# Recognition of a DUF899 family protein by a minibinder

The target was a DUF899 family protein from an unclassified Mesorhizobium. Its site combined strands and loops open to backbone pairing with helices bearing nonpolar and charged side chains.

Target sequence: MEVATEQEWQAARKELLAAERELAAHERRVTKQRRELPWVPVEKHYAFATDDGPKSLPELFDGRAQLLIYHLMFGEDWKMAYPGCTSVGDGLGGMVTHVNDRDVTLIAMSRAPLEKLVATKAQRGWTMPYVSGYGDDFLFDYGFAFRREEMSGIVRDEFDMGQLLRCC

Starting binder, 88 residues: MEFDFDEREFFKRFKEIFRRMFALSLARIDPDDGEIVIRKINGGKLMNKFLRVSLSKKNRSRDDPEYVSKLLLRALFKEFNIKPLDDV

This is the structural model for those sequences.
């Protein structure tokens, strides 16, 4: 333990304060970069299965200017959704009204067929819109899912998790 | 029973799986021509807040699902530079 004069302590504290200010400034710069990330056009037509029948991607916006999608891990042949994602799902329903008030539609989306999503939604008591991308390319085209023949680090981790969930 | 589950391999992959738990995208639709644009959004701050809430052993009113949802919503709106509605 180092003991110093009051003046020495204040000088050291001043240097720490400067470092803390620099950290805050850096965080603001990173936040700016994140907000300025480019957008990718959606040129294909997609269809999604929903509780209200099939809908196109524009229809998922439900008349609002923006669509926020939570990508909930539930693979095509899984018996249950990934448990970590169901914990997030439990909190989404309470967000819907507040997100909608900002002209944003909030949904969850999974690869599993709609019947599995309906069952999960009922079991968990979820109230947010939960739509299926089963049978369509959307999730693959935008890198939220990978086909088996495209195995990589991310796809391999998803495949390994799917094997675990299929066993259970 | 075994899942043929290698615990060390699981921990090596935990970071990637955890990132995918917070996979979000935001899409916009142009009101004039119907053109849609989309991007992935970074859920890092949501991940940190979710971890604190999910790992909390506190059984106080903060375990209320509505309160948890408000905390996550505030972090989400901050990610989008959207002001909180009220006292989220």
């Amino acid at each position: 333990m180092e003991v110093a004069t009051e003046q020495e302590w204040q000088a050291a504290r001043k240097e720490l304060l400067a470092a803390e200010r620099e950290l805050a400034a850096h965080e603001r710069r990173v936040t700016k970069q994140r907000r300025e990330l480019p957008w990718v056009p959606v040129e294909k037509h997609y269809a999604f299965a929903t509780d209200d029948g099939p809908k196109s991607l524009p229809e998922l916006f439900d008349g609002r200017a923006q669509l926020l999608i939570y990508h909930l891990m539930f693979g095509e042949d899984w018996k249950m959704a990934y448990p970590g994602c169901t914990s997030v799902g439990d909190g989404l329903g309470g967000m819907v009204t507040h997100v909608n008030d900002r002209d944003v539609t909030l949904i969850a989306m999974s690869r599993a067929p709609l019947e599995k999503l309906v069952a999960t939604k009922a079991q968990r008591g979820w109230t947010m819109p939960y739509v299926s991308g089963y049978g369509d390319d959307f999730l693959f085209d935008y890198g939220f899912a990978f086909r088996r023949e495209e195995m990589s680090g991310i796809v391999r981790d998803e495949f390994d998790m799917g094997q675990l969930l299929r066993c259970c | 029973m075994e899942f043929d589950f290698d615990e060390r391999e699981f921990f090596k992959r935990f970071k990637e799986i955890f990132r995918r738990m917070f996979a979000l995208s935001l899409a916009r639709i142009d009101p004039d021509d119907g053109e849609i644009v989309i991007r992935k959004i970074n859920g890092g701050k949501l991940m940190n807040k979710f971890l604190r809430v999910s790992l909390s052993k506190k059984n106080r009113s903060r375990d209320d699902p509505e309160y948890v949802s408000k905390l996550l919503l505030r972090a989400l709106f901050k990610e989008f530079n959207i002001k909180p509605l009220d006292d989220v």

All structures were predicted, and every verdict on binding was computed from them rather than measured.

## A27I/F77V

Binder A27, in strand 1, touched target F61 and paired with target L67, while binder F77, in helix 3, met target V99 and R102. The candidate was predicted to be severely damaging. No reliable pose emerged to show which edit was responsible, and the starting design remained the running best.

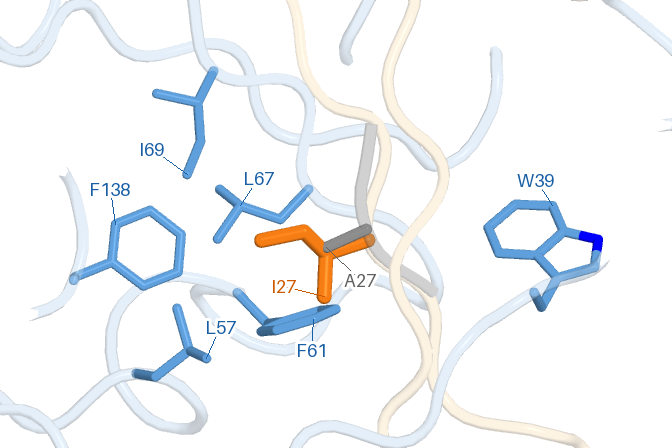
A27I is shown near target F61, L67 and F138, with the old side chain gray, the new one orange and target residues blue. In every panel, a dashed line is a polar contact in that particular model; a bond that most other predictions lack is treated as absent in the text.

## L24F/F80Y

Binder L24, in strand 1, lay against target L68 and Y70; binder F80, in helix 3, had no lasting partner. The pair was predicted to be beneficial and became the running best. The phenylalanine kept the leucine's neighbors, perhaps covering them more fully, while the tyrosine grazed target R34. Neither edit could be credited alone.

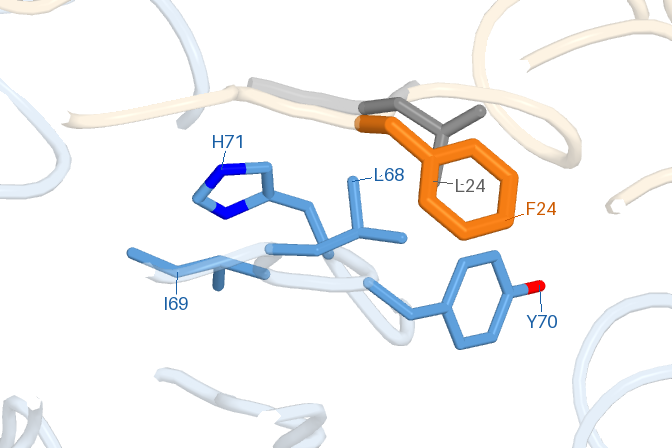
L24F is shown with target L68, I69, Y70 and H71.

## F3W/E66M/F77K

Binder loop residue F3 made no steady contact. In helix 3, E66 brushed target G91 and G94, and F77 touched target L68, V99 and R102. By the model, this candidate was less likely to bind. The tryptophan stayed free and the methionine met target G94, but the lysine sat near target R102, plausibly trading nonpolar packing for charge repulsion.

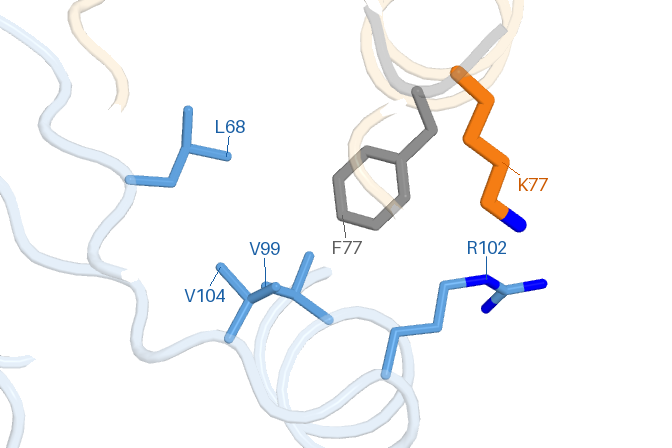
F77K appears with target L68, V99 and R102.

## I36V/I41F/K70Q

In binder strand 2, I36 touched target V42, L57, P58 and F61, and I41 grazed target L68; in helix 3, K70 met target M95. The edits were predicted to be tolerated but were not kept. Valine preserved the backbone pairing and most of the packing, and glutamine still reached target M95, which probably explained the tolerance. Phenylalanine found no partner.

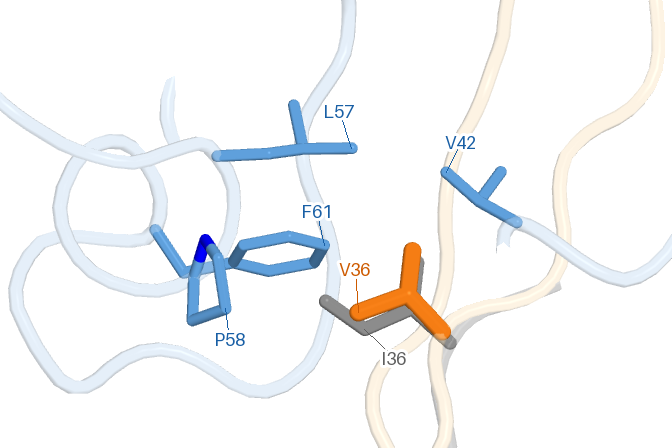
I36V appears with target V42, L57, P58 and F61.

## M21P/I29V/I38L

Binder M21, in helix 1, hydrogen-bonded through its backbone to target Y70 and touched target Y82 and G84. In the binder's strands, I29 met target F61 and A65, and I38 met target V40, V42, F138 and Y142. The combination was predicted to be harmful. The pose shifted, proline lost contact, valine only skimmed its neighbors, and leucine gave up packing against target V40 and V42. Any of these losses could have contributed.

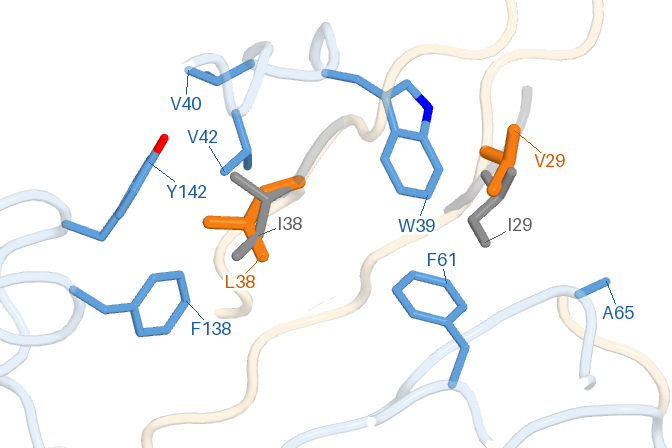
I38L and I29V are shown with target V40, V42, F61, A65, F138 and Y142.

## F5K/I29V/I36K

Binder F5 lay in a loop without steady contact, whereas I29 and I36 both leaned on the patch around target F61. These edits were predicted to diminish binding sharply. In a shifted pose, binder K5 remained free and V29 kept its partners, but K36 no longer packed against target V42 or L57. A charge probably suited this nonpolar patch poorly.

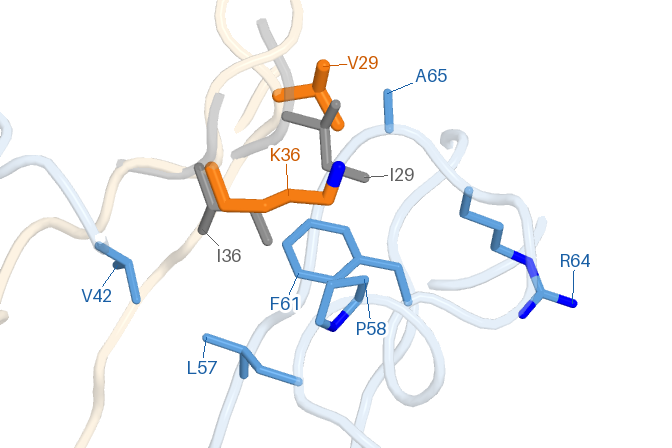
I36K and I29V are shown with target V42, L57, P58 and F61.

## M1I/I38F/R39Y

The binder's terminal M1 was unengaged. In strand 2, I38 nestled among target V40, V42, F138 and Y142, and R39 contacted target L37 and W39. The candidate was predicted to be strongly deleterious. Isoleucine reached target C167, tyrosine bonded to the backbone of target R34, and phenylalanine exchanged packing against target V40 and Y142 for F144. The pose moved, suggesting that the strand accommodated the rings poorly.

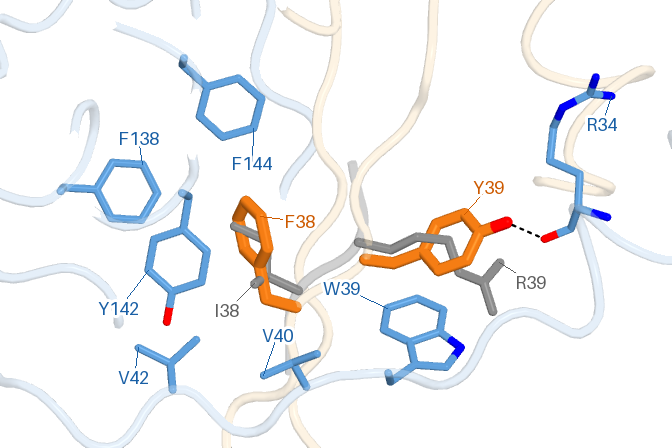
I38F and R39Y appear with target W39, V40, F138, Y142 and F144.

## R28N/I82L

Binder R28, in strand 1, touched target W39 and hydrogen-bonded to target Q66; binder loop residue I82 skimmed target Q66 and V104. The pair was predicted to be neutral and was not carried forward. Asparagine reproduced the arginine's contacts, so the charge seemed dispensable, and leucine stayed peripheral.

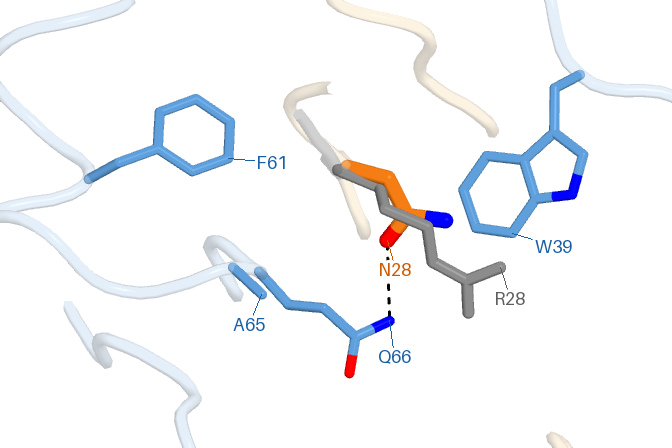
R28N is shown with target W39 and Q66.

## S25D/F77Q

Binder S25, in strand 1, paired with target I69 and hydrogen-bonded to target H71, while binder F77 covered target L68, V99 and R102. The edits were predicted to be damaging. Aspartate kept the serine's bonds, but glutamine left the ring's neighbors and merely brushed target R35. Lost nonpolar packing was a likely cause, although the new charge may also have mattered.

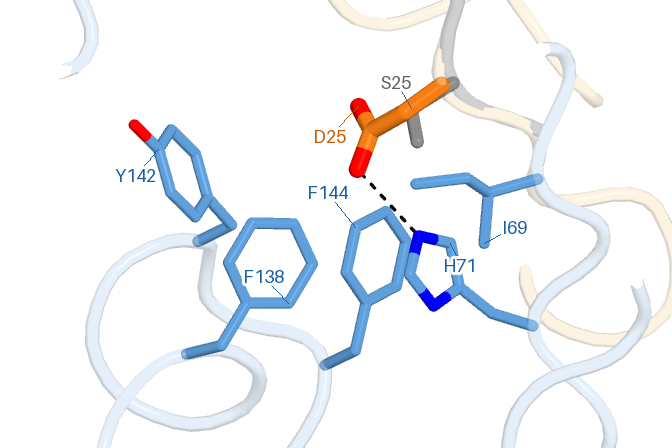
S25D is shown with target I69, H71 and F144.

## I36L/L73V

Binder I36 rested on target V42, L57, P58 and F61, and binder L73, in helix 3, on target M95. The model made this candidate less likely to bind. Leucine retained its neighbors and valine added target H98 and V99, so the local contacts offered no clear explanation. Elsewhere, binder I29 lost its backbone pairing.

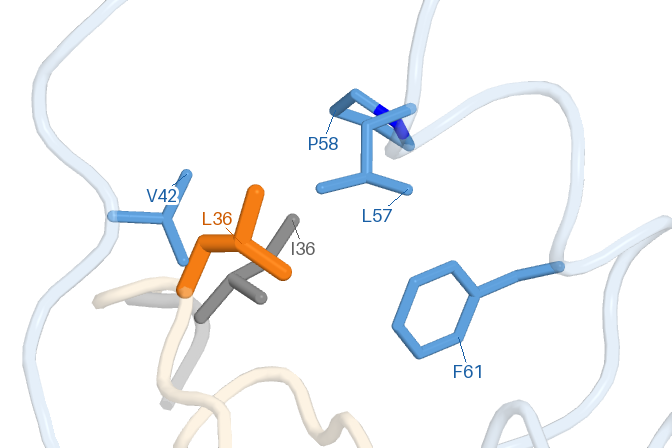
I36L appears with target V42, L57, P58 and F61.

## F3L/M21E/L72K

Binder F3 was free, M21 engaged target Y70, Y82 and G84, and L72, in helix 3, grazed target V88. The set was predicted to be very harmful. The pose shifted, and none of the new residues held a steady contact. Charged side chains were presumably poor substitutes at the two nonpolar interface positions.

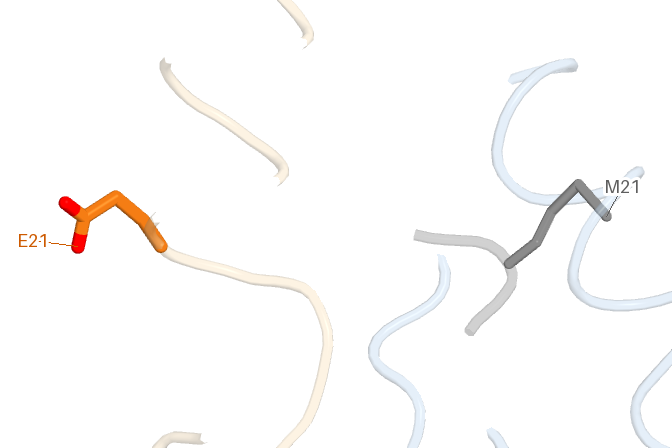
M21E is shown with the old binder laid onto the new pose and no target residue close enough to draw.

## E79W/L85F

Binder E79, in helix 3, formed a salt bridge with target R34, and binder loop residue L85 touched target H98 and R102. The edits were predicted to be harmless, leaving the running best unchanged. Tryptophan retained only a backbone bond to target R35, and phenylalanine lost contact, suggesting that the original side chains contributed little.

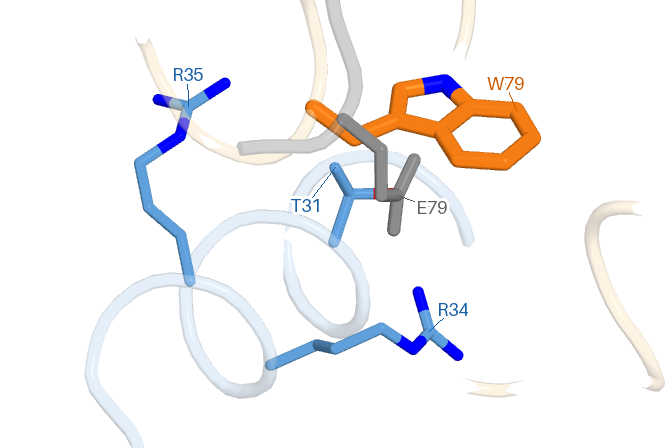
E79W appears with target T31, R34 and R35.

## A27I/P65S/S69V

Binder A27 met target F61 and L67. In helix 3, P65 touched target D90, and S69 lay against target G91 while bonding to the backbone of target V88. This candidate was predicted to boost binding and became the running best. Isoleucine packed against target F61, L67 and F138, serine still met target D90, and valine covered target V88, G91 and L92.

Fuller nonpolar packing probably helped, though no edit was isolated. The result also suggested that the damage from A27I/F77V arose from F77V or from the combination.

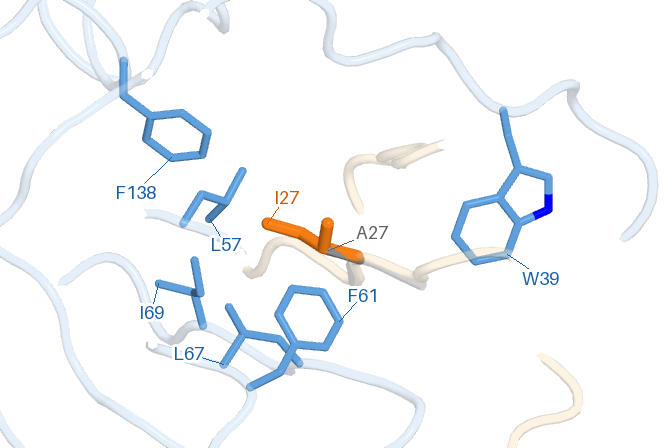
A27I is shown with target F61, L67 and F138.

## M21P/V37I

Binder M21 still engaged target Y70, Y82 and G84, and binder V37, in strand 2, touched target W39 and V40. The pair was predicted to be deleterious. Isoleucine kept its partners, but in a shifted pose proline only brushed target G162, L165 and R166. Short and unable to donate a backbone hydrogen bond, proline may have unsettled helix 1.

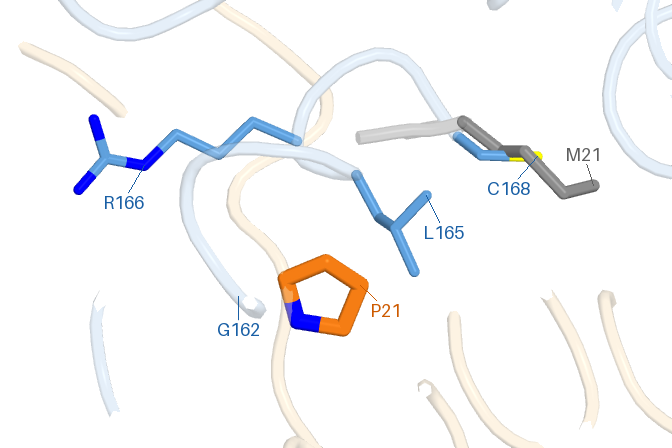
M21P appears with target G162, L165 and R166, the old binder laid onto the new pose.

## F24D/I29V

In binder strand 1, F24 lay across target L68, I69 and Y70, and I29 touched target P58 and F61. By the model, the candidate was far less likely to bind. It yielded no dependable pose, so the reason remained conjectural, but burying a carboxylate against that largely nonpolar surface would be costly.

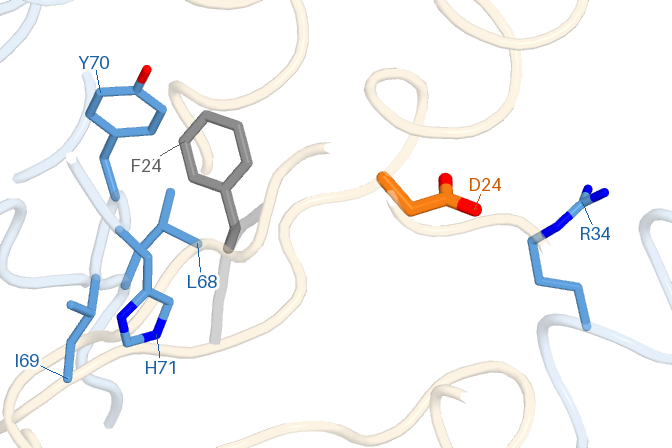
F24D appears with target L68, I69 and Y70, the variant laid onto the earlier design's pose.

## F24W/P84R

Binder F24 covered the same stretch of target strand, and binder loop residue P84 bonded through its backbone to target R102. The edits were predicted to diminish binding. Tryptophan reached target L92 but lost I69, while arginine contacted target D101, R102 and D103. The pose shifted and helix 1 lost contacts, possibly because the indole was too bulky.

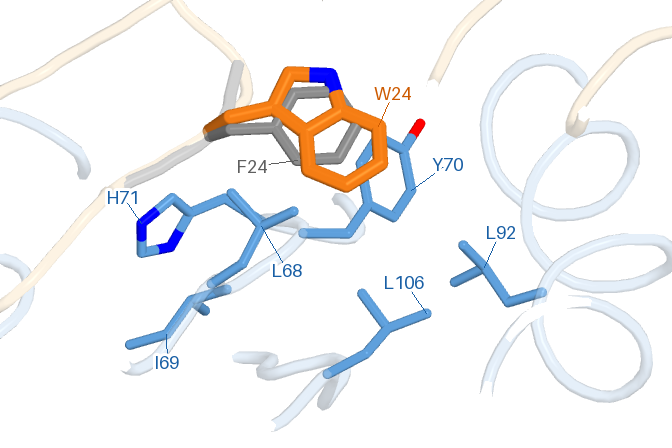
F24W is shown with target L68, I69, Y70 and L92.

## L26F/R62Y/S65L

Binder L26, in strand 1, touched target W39, Q66 and L68. In helix 3, R62 and S65 met target D90, and R62 also bonded to the backbone of target R124. The combination was predicted to be highly damaging. Phenylalanine kept the same neighbors, tyrosine lost contact, and leucine touched only lightly. A loosened helix 3 or a crowded strand could have been responsible.

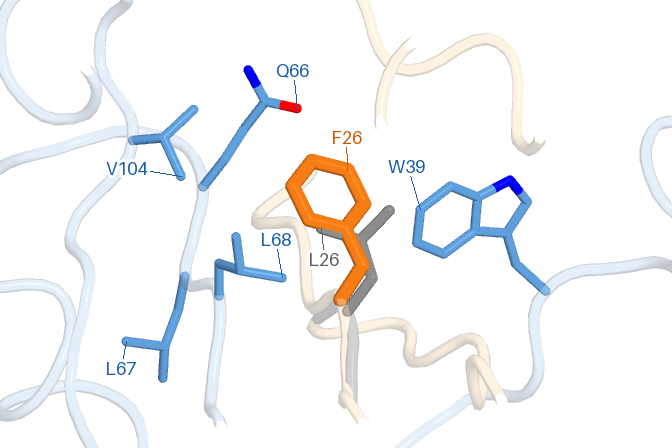
L26F is shown with target W39, Q66 and L68.

## L24F/A27I/P65S/S69V/F80Y

The overall best design carried these five edits and was, by the model, far more likely to bind than the start, with a confidently predicted interface.

Final sequence: MEFDFDEREFFKRFKEIFRRMFAFSLIRIDPDDGEIVIRKINGGKLMNKFLRVSLSKKNRSRDDSEYVVKLLLRALFKEYNIKPLDDV

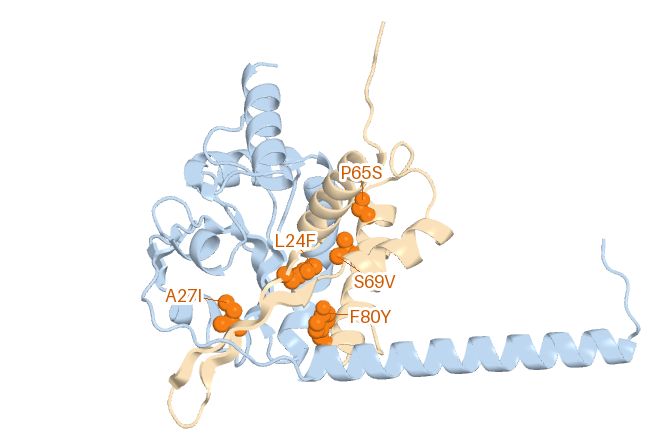
The final complex is shown with the target pale blue, the binder pale orange and side chains that differ from the start as orange spheres.

The predictions favored a binder whose two strands paired with the target backbone, along target L67 to H71 and V40 to V42, and carried closely fitted nonpolar side chains. On the binder, that meant phenylalanine at 24, isoleucine at 27, 29 and 38, and isoleucine or valine at 36. The favored helices presented methionine at 21, valine at 69 and phenylalanine at 77, with arginine at 62 near target D90. Binder positions 28, 70 and 79 appeared not to need their charges.

The predictions disfavored candidates with charges at binder positions 21, 24, 36 or 77, proline at 21, any tested replacement of the ring at 77, or added aromatic bulk beyond F24, L26 and I38. Because the edits always came in groups, each of these preferences remained an inference.